An arginine projecting from a helix marked the binding site on ribosome-binding factor A from Planctomycetota, next to a loop bearing a proline and another arginine. The binder was an antibody Fv, whose heavy and light chains are called HC and LC here, each numbered sequentially. All structures and effects on binding were computed rather than measured.

Target sequence: MPNRRQERMARVIKEAVSDIINNHLQDPRIEGFISVTEVKTEPDLKSAEVYISIMAENDIKQRLSYTAIQHAVGRIQALLGDYIESRYCPHLYLHLDERMKKTMETMRLIDEVSKEFKKESDTDSETESEEEEK

Starting binder: VH: EVQLLESGPGLVKPSQTLSLTCTVSGGSISDIDYLWSWIRQHPGKGLEWIGYIFGNVGARYNPSLKSRVAMSVDTSKNQFSLTLSSVTAADTAVYYCARTDTELLSFDIWGQGTLVTVSS VL: DIQMTQSPSSLSASVGDRVTIACRASQSVHKFLNWYQQKPGKAPKLLIYAASNLQSGVPSRFSGSGSGTDFTLTISSVRPEDFATYFCQQGLSLPLTFGQGTKVDIK

In silico complex, binder last:
Amino acid sequence: MPNRRQERMARVIKEAVSDIINNHLQDPRIEGFISVTEVKTEPDLKSAEVYISIMAENDIKQRLSYTAIQHAVGRIQALLGDYIESRYCPHLYLHLDERMKKTMETMRLIDEVSKEFKKESDTDSETESEEEEK
Amino acid sequence: EVQLLESGPGLVKPSQTLSLTCTVSGGSISDIDYLWSWIRQHPGKGLEWIGYIFGNVGARYNPSLKSRVAMSVDTSKNQFSLTLSSVTAADTAVYYCARTDTELLSFDIWGQGTLVTVSS
Amino acid sequence: DIQMTQSPSSLSASVGDRVTIACRASQSVHKFLNWYQQKPGKAPKLLIYAASNLQSGVPSRFSGSGSGTDFTLTISSVRPEDFATYFCQQGLSLPLTFGQGTKVDIK
């Protein structure tokens, strides 16, 4: 269970990294709705795991944005020092959080299955109608 | 070894559009580590960054030129291009293309430069 | 826009002299400061990136220091091939901007 220092640092990092990614990165590949979903700090506060969610137009644009953010980790690390009042800044490890994407894909598959049931019902109705006329 | 070479007309009349192309050899314009810039240098003056582009994804331009500038990439020819519309004598400069590191935003490889003169 | 100011605008030096060029940013650029050398009729050449890192192939007599707003390029013992114009450039935010240049001439 993280201590109060870990929890406070995680909150600072979450807010700072979100601000940096959305307002201070200059790479044209970075687009879409980007949020920091979770930050896990180590007990010694030397490192932090940062999870980001990227909702982009498609998977290709999501991967391009993530790649650009990963290439900018040094910039994010340098700028993070402006938000942290301590003398040291935790080393950041960035991860792509795909939980929301997976949820939406599951909902899309459920909708596709529902449409297939409707198509099969319509086909059975047509077949029954033709048999009655004959 | 990556090399860059600018090409285009050296003389452009006022109010016309300046068009330049940079050919990249020894490397790929689609390399994920790099952006591709145009930079100009007025006679006896300093350097001015015009803009950079990443593949067919997007470009960023100096706000001072944004209304007149466009950049594009032709991946099949391994080239990127600059257009600057409605030119005046103030646009007379040596134009360089440069490879730009995505993390540092440093210009680690430059073309040799091409002088463009805007004159009647 | 972040303005980059170099000093001096020009200087004269003899071979063997220690040459120091200053660059000041109008606001912090952290370590995102690069140095270039330009000889007459030639394109600029990257010397130093991220304030203090020597680009491959650059002689060790060149060094850079500083962070934030104040940066220095030093040539420990100037050689005949070092007479050129030097530019600093910030790589933090758009538009990317250069200093006005420092011309180093032979005395």

The helical arginine was target R75, with H71, A78, L79 and D82 nearby, and the loop included target Q26 through E31. Below, binder residues carry a chain label, and unlabelled residues belong to the target. The starting design served as the first lead.

## Candidate 1: LC L94S

LC L94, in CDR-L3, rested against Q26 of the target loop. Replacing it with serine seemed to diminish predicted affinity sharply. No reliable bound structure emerged, perhaps because a small polar side chain could not cover the glutamine as leucine had.

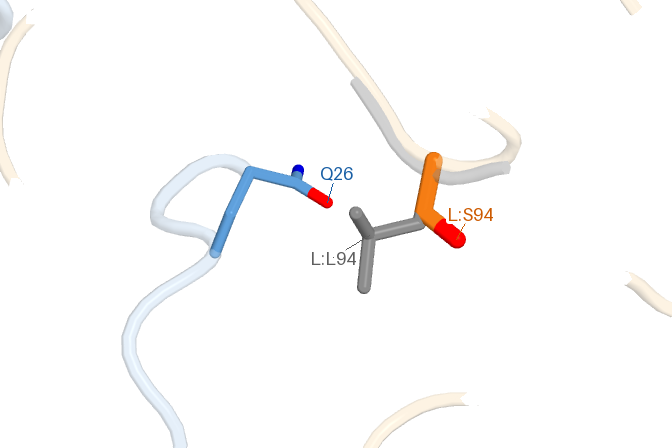
LC L94S beside target Q26, with the old side chain in gray, the new one in orange and target residues in blue. The close-ups each come from a single predicted structure, whose polar contacts are dashed; the description keeps to bonds found in a majority of the models.

## Candidate 2: LC G91I/S93T

The backbone of LC G91 hydrogen-bonded to R75, while LC S93 only grazed Q26. Consider LC G91I/S93T, which made modelled binding much worse. The complex could not be placed with confidence. Branched side chains may have distorted CDR-L3 where its backbone met the arginine, although the edits were not separated.

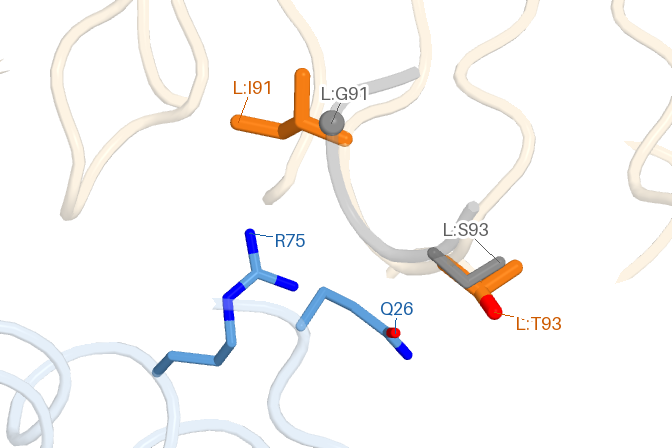
LC G91I/S93T with target Q26 and R75.

## Candidate 3: HC R60N and LC S93G

HC R60, in CDR-H2, lay against P28, and LC S93 brushed Q26. Once HC R60N and LC S93G were introduced, binding was expected to fall far below that of the current lead. The binding mode became uncertain. Asparagine may have been too short to reach the proline, or glycine may have loosened CDR-L3.

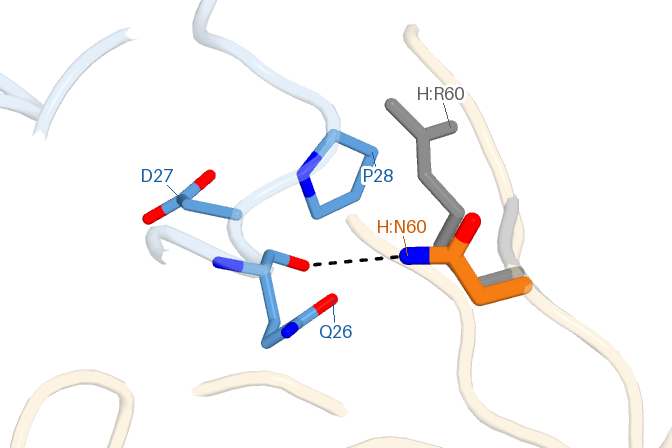
HC R60N with target Q26, D27 and P28.

## Candidate 4: HC E103V

HC E103, in CDR-H3, made a backbone hydrogen bond to R75. When HC E103V was applied, predicted contact with the target weakened greatly, and no dependable pose remained. Valine has the same backbone groups, so that bond alone did not explain the loss. A negative charge near the arginine may have mattered.

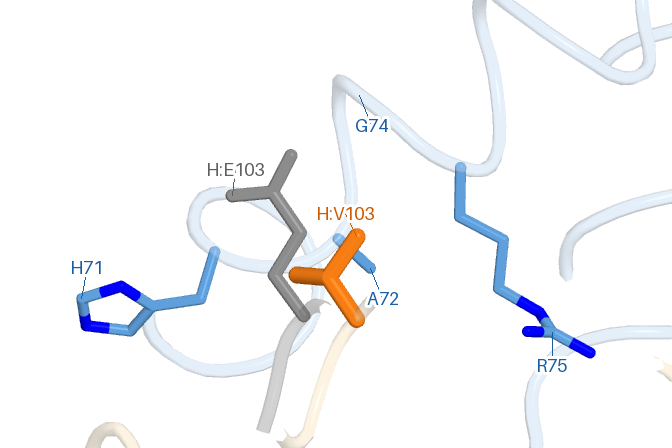
HC E103V with target H71, A72, G74 and R75.

## Candidate 5: HC D33T

HC D33, in CDR-H1, hydrogen-bonded to H71. The HC D33T change seemed to hurt computed binding badly, leaving the complex poorly defined. Threonine can also form hydrogen bonds, but its neutral hydroxyl probably could not match the charge and geometry that aspartate offered the histidine.

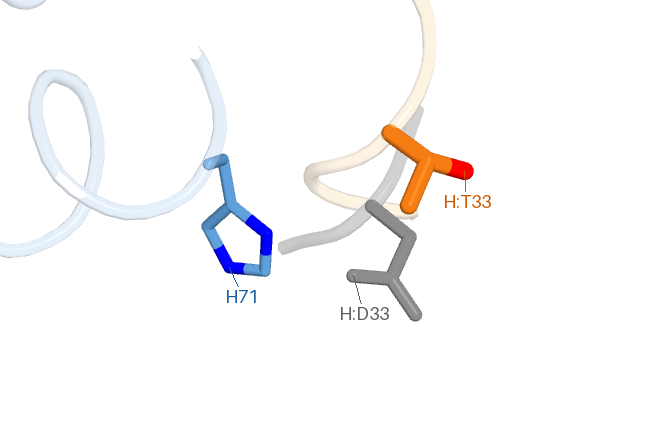
HC D33T with target H71.

## Candidate 6: HC G58E

HC G58, in CDR-H2, made only glancing contact with P28. With glutamate there, binding was predicted to be poorer. No trustworthy structure showed why, but the new carboxylate may have been unwelcome near the nonpolar proline and acidic E31.

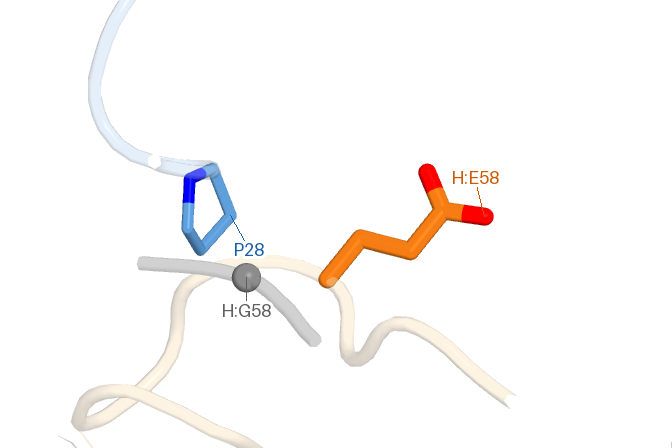
HC G58E with target P28.

## Candidate 7: HC F54L

HC F54, also in CDR-H2, packed against R29. HC F54L seemed to lower predicted affinity steeply, and the pose became unreliable. Leucine preserved hydrophobicity but lacked the flat aromatic face that probably suited the arginine.

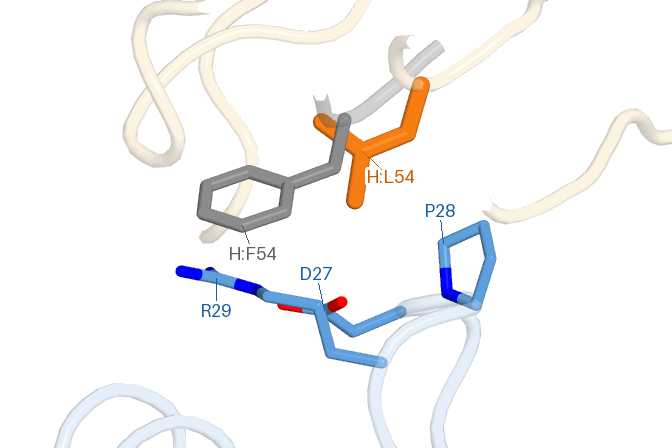
HC F54L with target D27, P28 and R29.

## Candidate 8: HC L35F/Y52H

HC L35 in CDR-H1 and HC Y52 in CDR-H2 both leaned on P28, and the tyrosine also hydrogen-bonded to the Q26 backbone. Consider HC L35F/Y52H, which improved modelled binding and became the current lead.

HC F35 spread across Q26, D27 and P28, while HC H52 preserved the tyrosine's contacts. Elsewhere, HC D33 gained packing against H71, HC V57 against L64, and HC E103 against R75. The larger ring at HC position 35 plausibly filled space along the loop, but this comparison could not assign credit to either edit.

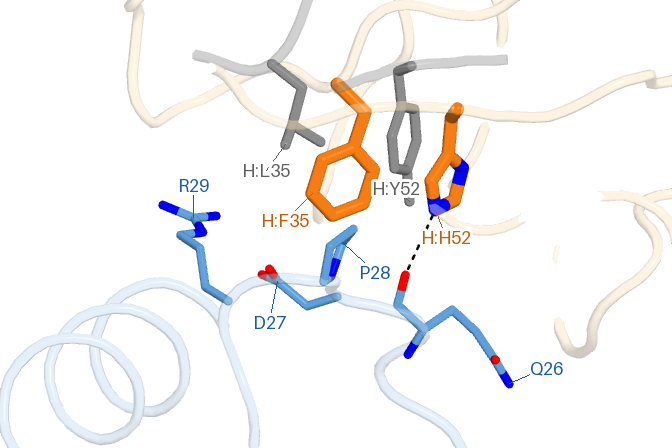
HC L35F/Y52H with target Q26, D27, P28 and R29.

## Candidate 9: HC T102I and LC F32V

HC T102, in CDR-H3, lightly touched R29, H71 and R75, while LC F32, in CDR-L1, covered R75, A78 and L79. Once HC T102I and LC F32V were combined, binding was expected to decrease relative to the current lead.

HC I102 settled against H71, but LC V32 reached only L79. HC I32 also lost its backbone bond to R29, and HC D33 its packing against H71. Uncovering the helix may have cost more than the isoleucine contributed.

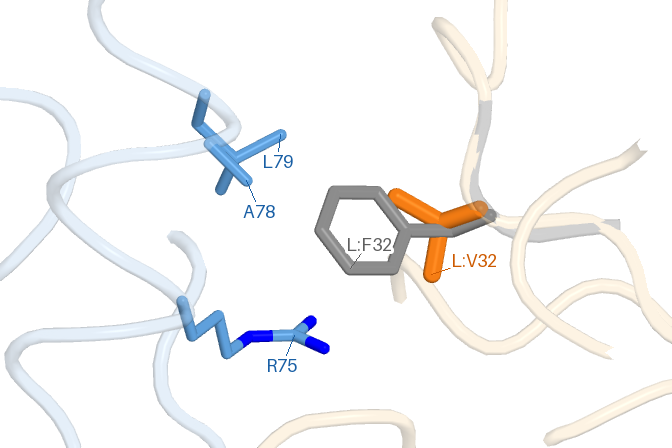
LC F32V with target R75, A78 and L79.

## Candidate 10: HC H52K/L105I

HC H52 bonded to the Q26 backbone and rested on P28, and HC L105, in CDR-H3, contacted Q26 and R75. When HC H52K/L105I was applied, predicted binding weakened severely, with no credible pose. Flexible, charged lysine may have been a poor substitute for a ring, or isoleucine's branching may have disturbed the fit.

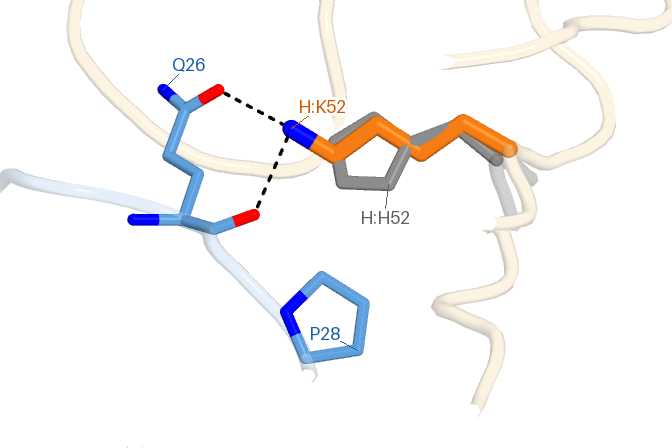
HC H52K with target Q26 and P28.

## Candidate 11: HC I32T/G58Y

HC I32, in CDR-H1, packed against H71 and made a backbone bond to R29, whereas HC G58 scarcely met P28. The HC I32T/G58Y change seemed to help computed binding, and this candidate became the current lead.

HC T32 made backbone bonds to both R29 and H71. HC Y58 lay across P28, R29, E31 and L64 and hydrogen-bonded to E31. New packing joined HC F35 to R29, HC F54 to L64, and HC E103 to H71, although HC H52 lost its contacts and HC D33 its packing against H71. Unlike the earlier glutamate, tyrosine offered a broad ring and a hydrogen-bond donor, which probably suited this surface. The threonine may also have contributed.

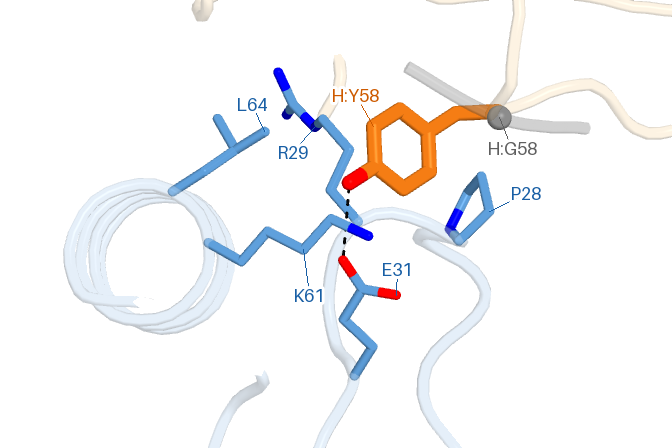
HC G58Y with target P28, R29, E31, K61 and L64.

## Candidate 12: HC E103I/L105R

HC E103 now packed against H71 and G74, bonded to the backbones of G74 and R75, and kept its own backbone bond to R75. HC L105 only skimmed Q26 and R75. With HC E103I/L105R, binding was predicted to be much poorer, and the pose was unresolved. Removing a carboxylate while adding a positive charge near R75 was a plausible cause.

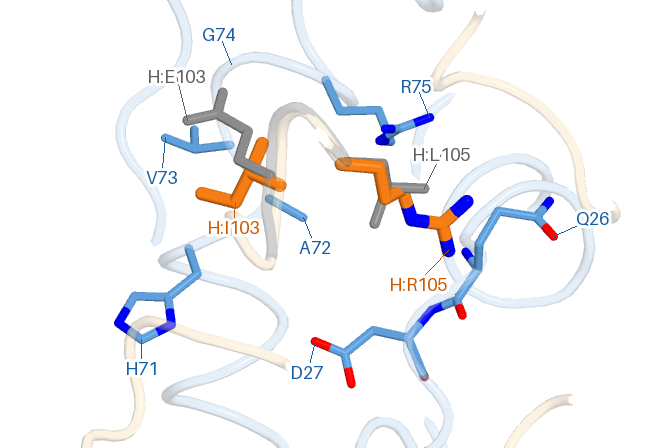
HC E103I/L105R laid onto the earlier design's pose, with target Q26, D27, H71, G74 and R75.

## Candidate 13: HC T102K and LC L92R

HC T102 grazed D27, R29 and H71, and the backbone of LC L92, in CDR-L3, bonded to R75. HC T102K with LC L92R seemed to reduce predicted affinity drastically. No convincing complex formed in the calculation. Both edits brought positive charge toward target arginines, so either could have caused repulsion.

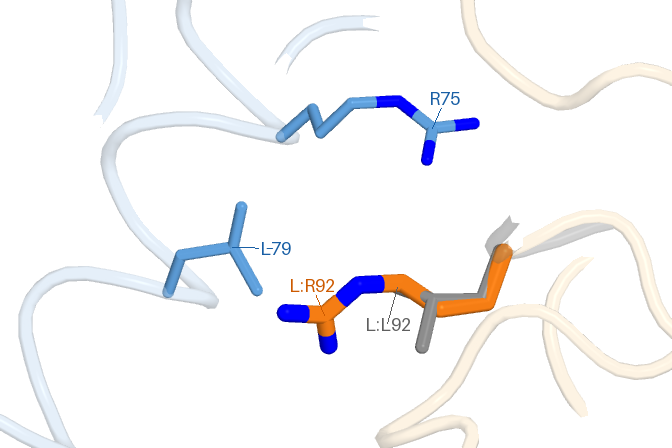
LC L92R laid onto the earlier design's pose, with target R75 and L79.

## Candidate 14: HC H52Y

HC H52 no longer held any steady contact with the target. Consider HC H52Y, a return to the starting residue, which improved modelled binding and became the current lead.

The tyrosine restored the hydrogen bond to the Q26 backbone, and HC L105 packed against Q26, although HC E103 no longer packed against H71. Tyrosine's longer reach probably bridged a gap that histidine could not. This hinted that the phenylalanine had driven the gain in candidate 8, though the surrounding residues had since changed.

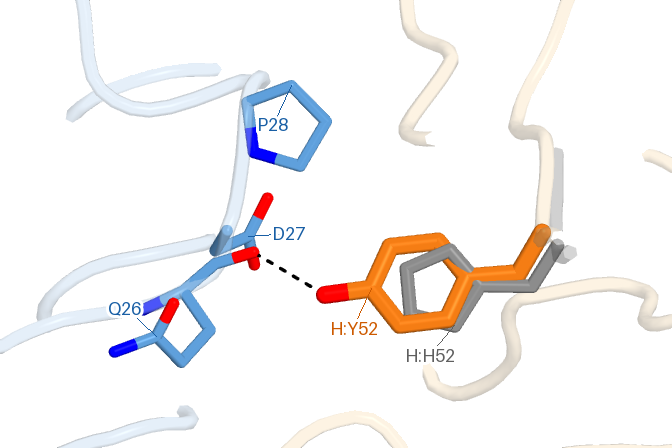
HC H52Y with target Q26, D27 and P28.

## Candidate 15: HC E103V and LC S93R

HC E103 rested on G74 and bonded to the G74 and R75 backbones, with a further bond to R75 from its own backbone. LC S93 brushed Q26. Once HC E103V and LC S93R were introduced, binding was expected to drop far below that of the current lead.

HC V103 kept its backbone bond to R75 and packed against H71, but could not replace the glutamate's side-chain bonds. LC R93 merely grazed H24 and Q26, and HC T32 lost its backbone bond to H71. Since HC E103V alone had also fared badly, losing the carboxylate was the likelier cause.

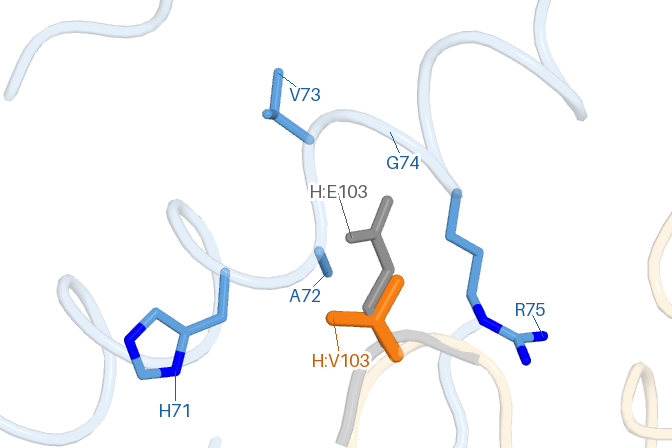
HC E103V with target H71, A72, V73, G74 and R75.

## What the target favored

Candidate 14 was the best design overall. It carried HC I32T/L35F/G58Y, had a confidently modelled interface, and was predicted to bind far better than the starting design.

Final binder: VH: EVQLLESGPGLVKPSQTLSLTCTVSGGSISDTDYFWSWIRQHPGKGLEWIGYIFGNVYARYNPSLKSRVAMSVDTSKNQFSLTLSSVTAADTAVYYCARTDTELLSFDIWGQGTLVTVSS VL: DIQMTQSPSSLSASVGDRVTIACRASQSVHKFLNWYQQKPGKAPKLLIYAASNLQSGVPSRFSGSGSGTDFTLTISSVRPEDFATYFCQQGLSLPLTFGQGTKVDIK

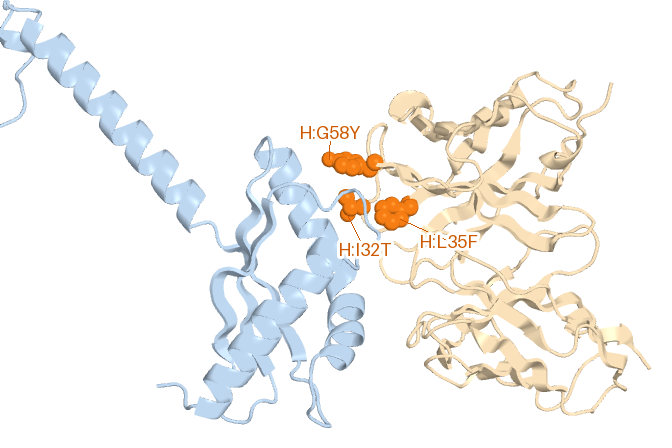
The whole final complex, with the target in pale blue, the binder in pale orange and side chains that differ from the start as orange spheres.

Along the target loop, the predictions favored aromatic side chains: HC F35 over D27 through R29, HC Y52 bonding to the Q26 backbone, HC F54 against R29 and L64, and HC Y58 reaching E31. The long HC R60 and nonpolar LC L94 completed the cover of P28 and Q26.

Along the helix, they favored polar partners, with HC T32 and HC D33 at H71, HC E103 at G74 and R75, and LC H30 at D82. LC F32 lay over R75 and A78, while the backbones of LC G91 and LC L92 held R75. Several of these preferences rested only on paired edits or modelled contacts.

The predictions argued against shrinking the side chains that covered the site, removing the carboxylates at HC positions 33 and 103, or adding one at HC position 58. Bulk at LC position 91 and new positive charge near the target's arginines also appeared best avoided, although both were tested only in combination with other edits.